Biochemist: A tryptophan near the end of the chain stands out at this site on a Serratia tail fiber assembly protein, alongside a helix and a run of prolines.

The target: MMAYKFSAKTNSFYPAAMLEDYRQAGTLPDDLIDTDEEEYRTYTATPPVGKVRGANEHGAPAWVIPPPPTQEQLEMAALLEKNRRTEEAEAYIAPLARAEKYDIATPEERGLLVSWEKYSVQLSRIKPEAAPDIDWPQPPQ

The starting minibinder: SIDSFFYYLFYQIKEAEPGGEKGLEQLEKQYEKQAKEVEKELKNKKEKRIAEFYKIVFKVLLEQAKKKVKAQ

Predicted starting complex, target first:
């Protein structure tokens, strides 16, 4: 029996009985349309795989393909991951390099040092601008 | 098809944030399971490289969401 309205601007349903409360709070959208119980039930349920709730060209709820991440978001993510991996590599290298410097490194430690230093060089060559097509090197084990 | 799957996962982080760290951890486990299934169907090195990057993007965004929820 309860009627709901939908706002494309907020991508949300509003109980018709509570519109005055939203208006007094200053959060009532100006693009509300009527929806029926079936629309409300459909578009508040779990979306189909690969879809999200959005609005069609008439302002009604619909299942839409989500927008892709922007290139700026991809490049920022690549830069953050490059920095995270570089800091990790430096943390492994520092004690291994000291052990080698003072001639107390084990054969295993020397091998790890070489592996981490090569990995760090490969990281330095990553260009975040090439996201999402980046060939990330594998860290040593 | 593959692009739609990975783009959908970006929106799932927003939907899981009200559940706090536990909600975000559940999303992470679900993502790992679903990503393994999609990766079995990838056909060439370019698709595999792009899929690997989207896993990285998801992980970065998930960690930012975890920090945001924890700070509140």
């Amino acid at each position: 029996m309860m009627a709901y309205k939908f706002s494309a601007k907020t991508n949300s349903f509003y109980p018709a009985a509570m519109l005055e409360d939203y208006r007094q709070a200053g959060t009532l959208p100006d693009d509300l349309i009527d929806t029926d119980e079936e629309e409300y039930r459909t578009y508040t349920a779990t979306p189909p795989v690969g879809k999200v709730r959005g609005a069609n060209e008439h302002g009604a709820p619909a299942w839409v393909i989500p927008p892709p991440p922007t290139q700026e978001q991809l490049e920022m993510a690549a830069l953050l991951e490059k920095n995270r991996r570089t800091e990790e590599a430096e943390a492994y290298i520092a004690p291994l390099a000291r052990a080698e410097k003072y001639d107390i490194a084990t054969p295993e430690e020397r091998g790890l040092l070489v592996s981490w230093e090569k990995y760090s060089v490969q990281l330095s060559r990553i260009k975040p601008e090439a996201a999402p097509d980046i060939d990330w090197p594998q860290p040593p084990q | 098809s593959i692009d739609s799957f990975f783009y959908y996962l970006f929106y799932q982080i927003k939907e899981a944030e009200p559940g706090g760290e536990k909600g975000l951890e559940q999303l992470e486990k679900q993502y790992e399971k679903q990503a393994k299934e999609v990766e079995k169907e990838l056909k060439n090195k370019k698709e595999k490289r792009i899929a690997e990057f989207y896993k990285i993007v998801f992980k970065v965004l998930l960690e930012q969401a975890k920090k945001k929820v924890k700070a509140q």

Structural biologist: Every structure and binding change here is computed by a prediction model, not measured. Mutations are always in the binder, and the residues they touch belong to the target.

Biochemist: The starting design has no reliable placement, so there are no contacts to go on. What is the expected affinity change for Y7W, in helix 1?

Structural biologist: None to speak of. The larger ring leaves the placement unresolved, and Y7 stays.

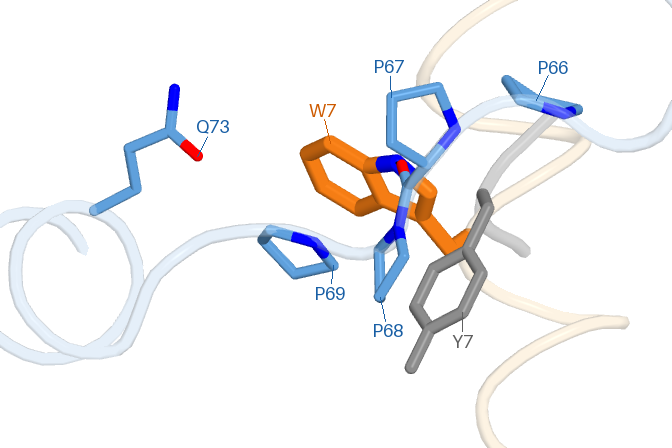
Y7W beside target P66 to P69 and Q73, with the old side chain gray, the new one orange and target residues blue. Only one of the repeated predictions is pictured each time, with dashes for its possible hydrogen bonds; the text follows the consensus of the predictions, so the two can differ.

Biochemist: Helix 3's I50 likewise has no defined partner. How would you describe the impact of I50K?

Structural biologist: Positive, the model predicts, and this becomes the working design. The binder now settles on the target, yet K50 makes no consistent contact, so the cause is unclear.

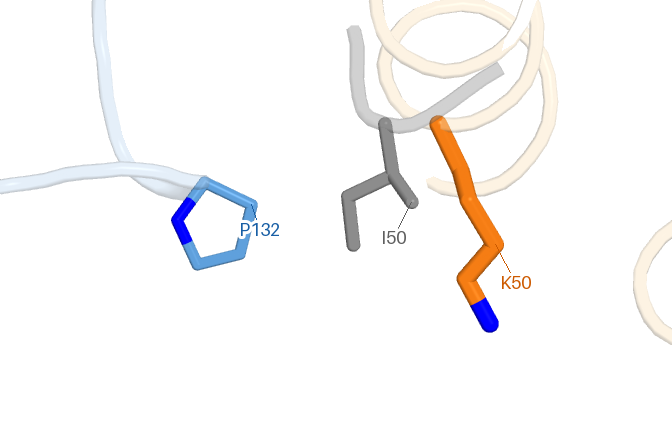
I50K with target P132.

Biochemist: Binder Y7 now rests on P68 and P69, F53 on L74, A131 and P132, and K59 has no regular partner. Does Y7A+F53W+K59E weaken binding?

Structural biologist: Yes, in the prediction. The placement becomes uncertain, and no single mutation can be blamed.

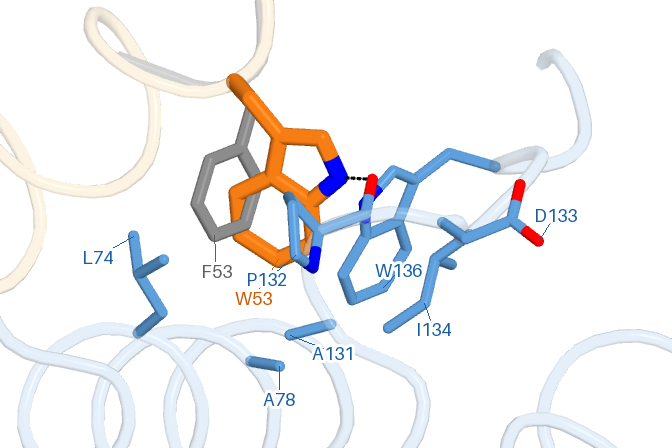
F53W amid target L74, A131, P132 and W136.

Biochemist: Binder S4 grazes I65, and L61 grazes M76. Assess whether S4N+F53Y+L61E, again replacing that phenylalanine, damages binding.

Structural biologist: It does; predicted binding suffers. No dependable arrangement remains to show which mutation is responsible.

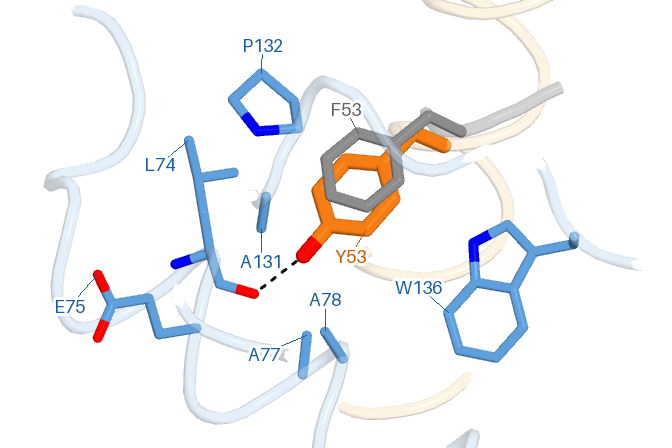
F53Y amid target L74, A78, P132 and W136.

Biochemist: Categorise F53Q alone, which removes the ring from L74, A131 and P132.

Structural biologist: Affinity-neutral, as modelled, so it isn't kept. Q53 still touches P132 and hydrogen-bonds to W136 and the I134 backbone, while binder Q64 leaves M76. Polar contacts may offset the lost packing, so the ring seems dispensable.

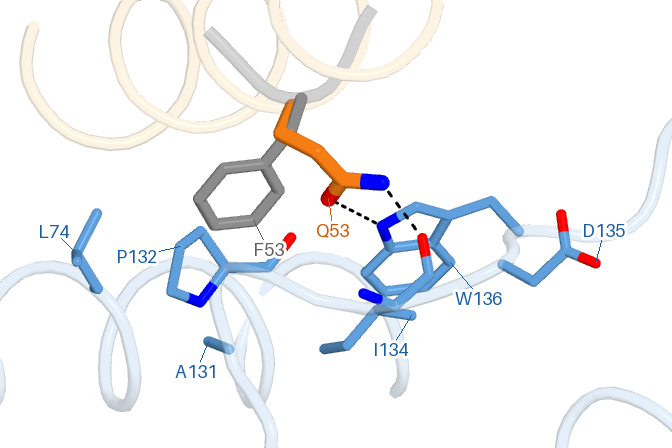
F53Q with target L74, P132, I134 and W136.

Biochemist: Binder Y11 lies against V52 and P66. Would Y11R bind less well than the working design?

Structural biologist: Yes, it is expected to, and the binder loses its clear position. A flexible, charged arginine is probably a poor substitute for a ring on that nonpolar patch.

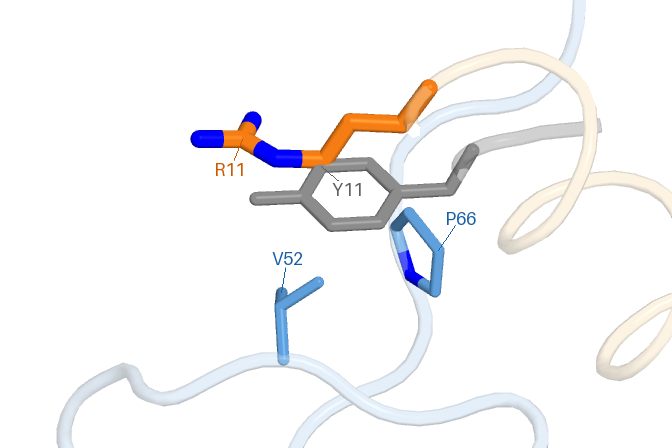
Y11R with target V52 and P66.

Biochemist: What is the expected affinity change for L61P, where leucine only brushes M76?

Structural biologist: A decrease, with no trustworthy placement. Proline lacks the backbone hydrogen that a helix needs, so it probably distorts helix 3.

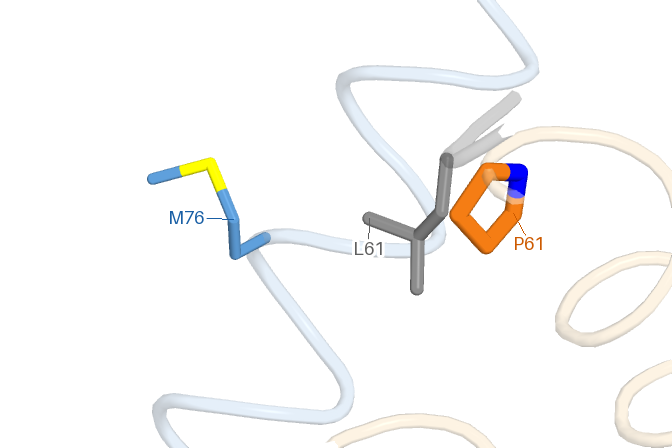
L61P with target M76.

Biochemist: Binder F10 sits on P69. How does F10Y affect binding?

Structural biologist: Negatively, by the prediction, and the binder no longer settles. The added hydroxyl may be hard to accommodate there, though no contacts confirm that.

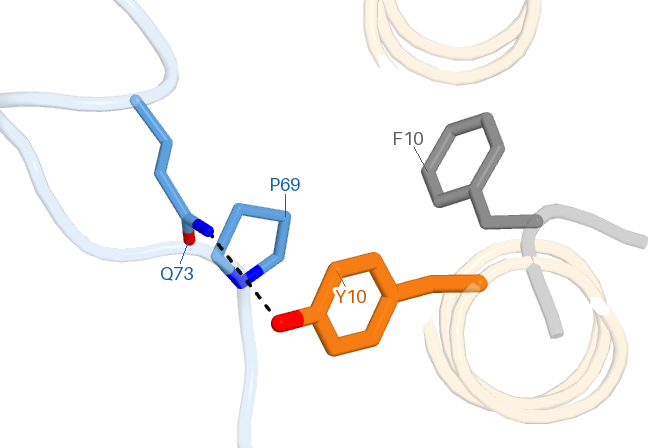
F10Y with target P69 and Q73.

Biochemist: Binder Y8 touches G50 and P66, V57 touches A77, and L61 skims M76. Does Y8L+V57M+L61K weaken binding?

Structural biologist: No, modelled binding looks unaffected, and the working design stands. The binder shifts: L8 keeps only G50, M57 reaches P69, L74 and A77, and K61 has no lasting partner. Binder K50 gains P132, but R49 loses its salt bridge to D135, and V60 leaves A77 and L80. Gains and losses may cancel.

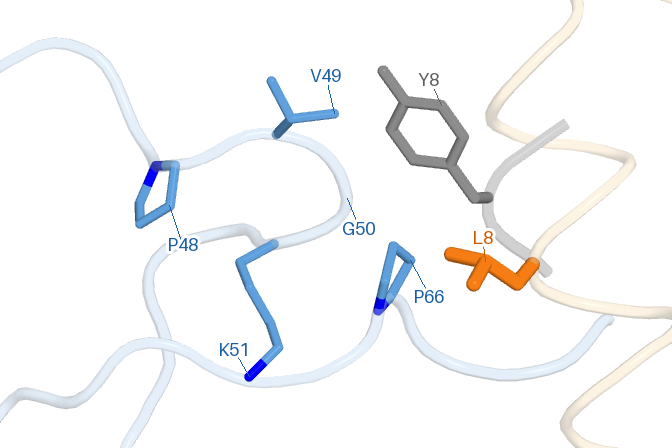
Y8L with target G50, K51 and P66.

Biochemist: Assess whether Y7N, taking the tyrosine off P68 and P69, damages binding.

Structural biologist: It does; computed binding falls and the placement is lost. Aromatic rings stack well on prolines, and a small polar amide probably cannot cover them.

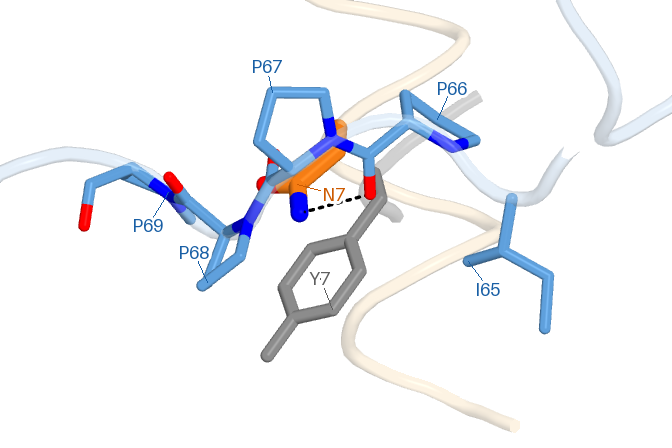
Y7N along target I65 to P69.

Biochemist: Binder V57 presses on A77. How would you categorise V57A?

Structural biologist: Affinity-enhancing, with a large predicted gain, and it is carried forward. A57 only just reaches A77, while binder R49 loses its D135 salt bridge and Q64 its M76 contact. Those losses don't explain the gain. Alanine favors helices more than valine does, and may also let the two helices sit more comfortably together.

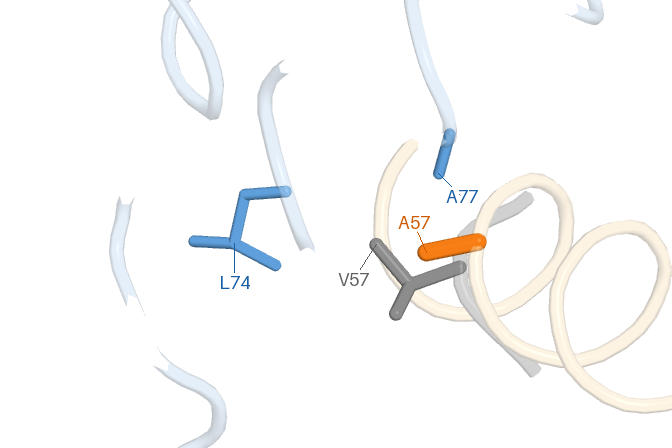
V57A with target L74 and A77.

Biochemist: Binder L61 now lightly touches Q73 and M76. Would L61F bind less well?

Structural biologist: No, it is predicted to bind better, and it joins the working design. F61 lies across P69, Q73, M76 and A77, while binder R49 gains contact with D133 and E52 with W136. The broad ring probably covers surface that leucine scarcely reaches.

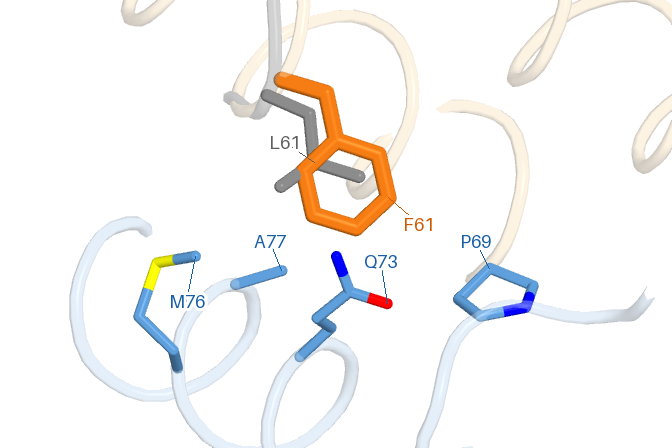
L61F with target P69, Q73, M76 and A77.

Biochemist: Binder Y7 covers P68 and P69, F10 meets P69, and F53 contacts L74, A78, A131 and P132. What change is expected for Y7H+F10M+F53N?

Structural biologist: A decrease in affinity. H7 and M10 keep those proline contacts, and N53 lies along P132 to I134, hydrogen-bonding to the backbone of P132 and I134. But binder E52 leaves W136, and F61 leaves P69 and M76. Reduced nonpolar packing may be the cost, though the mutations cannot be separated.

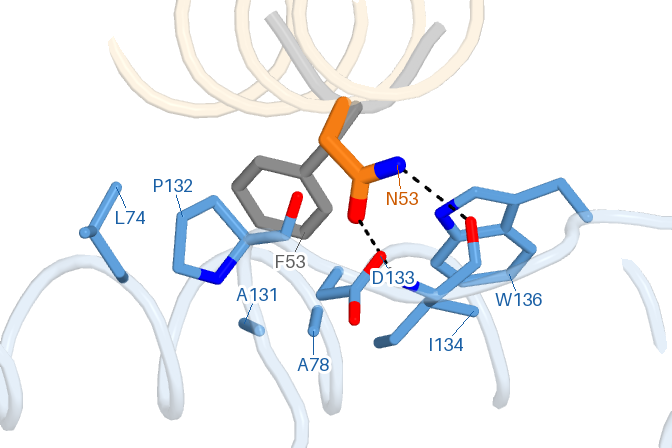
F53N with target L74, P132, D133 and I134.

Biochemist: And the impact of F61H, at the ring spanning P69, Q73, M76 and A77?

Structural biologist: Strongly negative, according to the model. H61 keeps only Q73, adding a hydrogen bond to its backbone, and binder Y8 comes off P66. That bond apparently cannot replace phenylalanine's hydrophobic coverage.

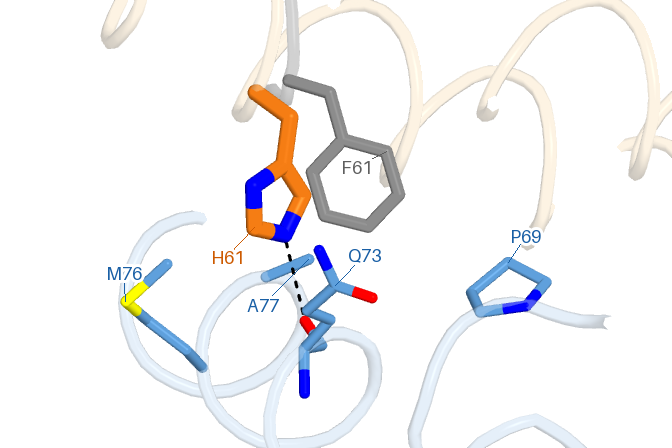
F61H with target P69, Q73, M76 and A77.

Biochemist: Binder A57 makes only faint contact with A77. Does A57S weaken binding?

Structural biologist: Yes, the predicted loss is large. S57 grazes L74 and A77, and binder E52 loses W136. Smallness is evidently not enough: a hydroxyl probably sits poorly against these nonpolar residues, and serine is a weaker helix former.

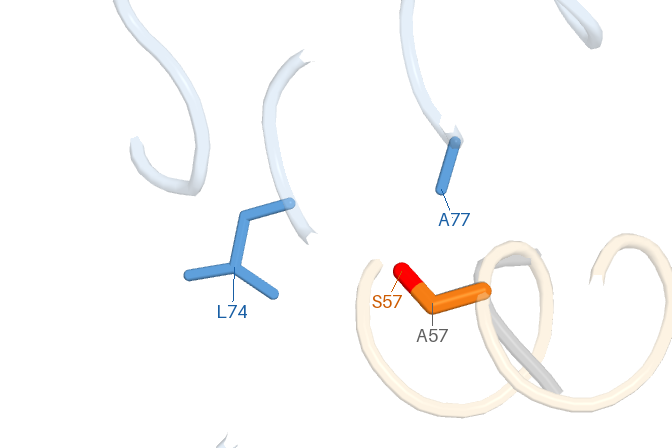
A57S with target L74 and A77.

Biochemist: Binder D3 has no steady partner, R49 runs along D133 to D135 with a salt bridge to D133, and F53 contacts L74, A78, A131 and P132. Assess whether D3F+R49K+F53A damages binding.

Structural biologist: It doesn't; predicted binding improves, and all three mutations are kept. F3 finds no partner either, K49 preserves the arginine's contacts, and A53 touches only P132. Elsewhere in the binder, Y7 gains P67, F10 gains Q73, E52 trades W136 for a salt bridge with R85, and F61 loses P69 and A77. Less bulk may let the binder reseat, but no mutation earns the credit alone.

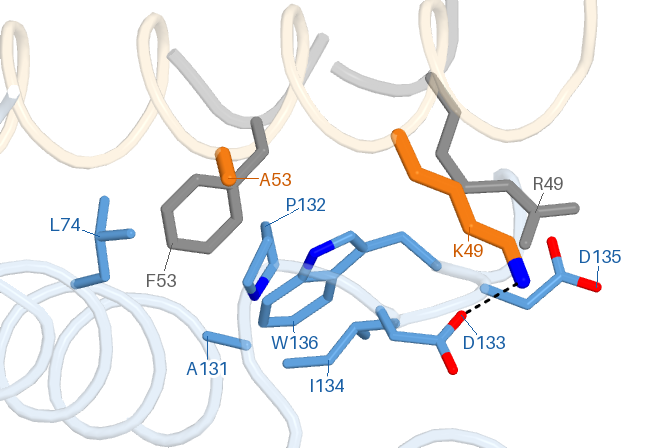
R49K and F53A with target L74, A131 to D135, and W136.

Biochemist: Binder I56 nestles against A77, E81 and W136. How would you categorise I56Q?

Structural biologist: Affinity-reducing, and sharply so in the prediction, so I56 stays. Q56 retains E81 and W136, even hydrogen-bonding to the tryptophan, but loses A77. Binder K49 leaves I134, and the salt bridges from E52 to R85 and K59 to E81 disappear. Isoleucine probably provides a hydrophobic anchor that positions its charged neighbors.

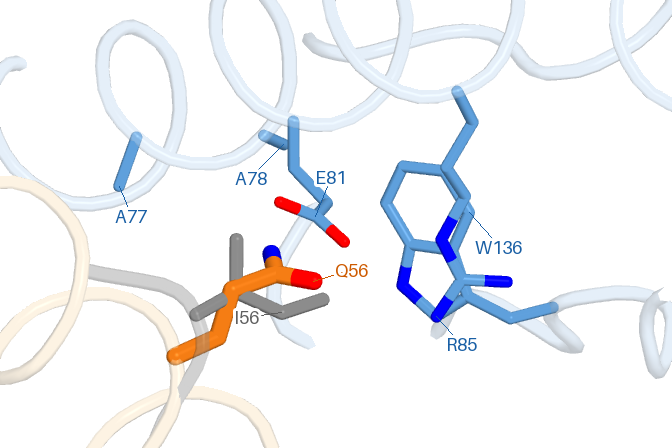
I56Q with target A77, E81, R85 and W136.

Biochemist: Which design comes out best overall?

Structural biologist: The one carrying D3F+R49K+I50K+F53A+V57A+L61F. It has a confidently modelled interface and is predicted to bind far better than the start.

Its sequence: SIFSFFYYLFYQIKEAEPGGEKGLEQLEKQYEKQAKEVEKELKNKKEKKKAEAYKIAFKVFLEQAKKKVKAQ

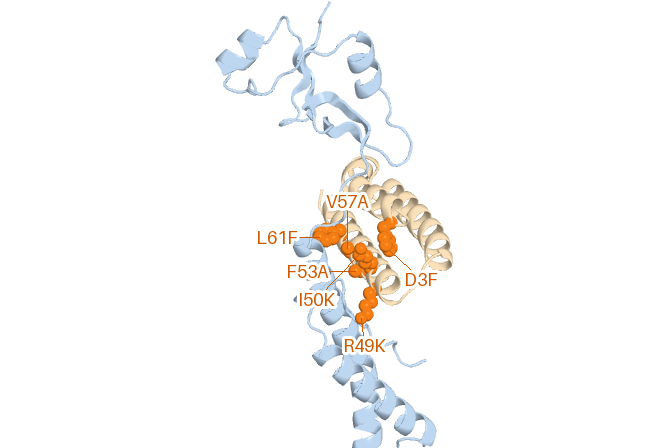
The final complex, with the target pale blue, the binder pale orange and side chains that differ from the start as orange spheres.

Biochemist: So what does this target want from a binder?

Structural biologist: The predictions favor aromatic side chains on helix 1, with Y7, Y8, F10 and Y11 covering the target's P66 to P69 and nearby V52. On helix 3 they favor hydrophobic I56 against W136 and A77, alanine at 57, and phenylalanine at 61 against Q73 and M76, with V60 resting on A77 and L80. Position 53 can do without a ring.

Lysine is favored at binder position 50, finally touching P132. Binder K49, E52 and K59 pair with target D133, R85 and E81, though none is tested alone, and K59 also lies near the like-charged R84.

The predictions argue against asparagine at 7, tyrosine at 10, arginine at 11, glutamine at 56, serine at 57, and proline or histidine at 61. At 56 and 61, a new hydrogen bond does not make up for lost hydrophobic packing.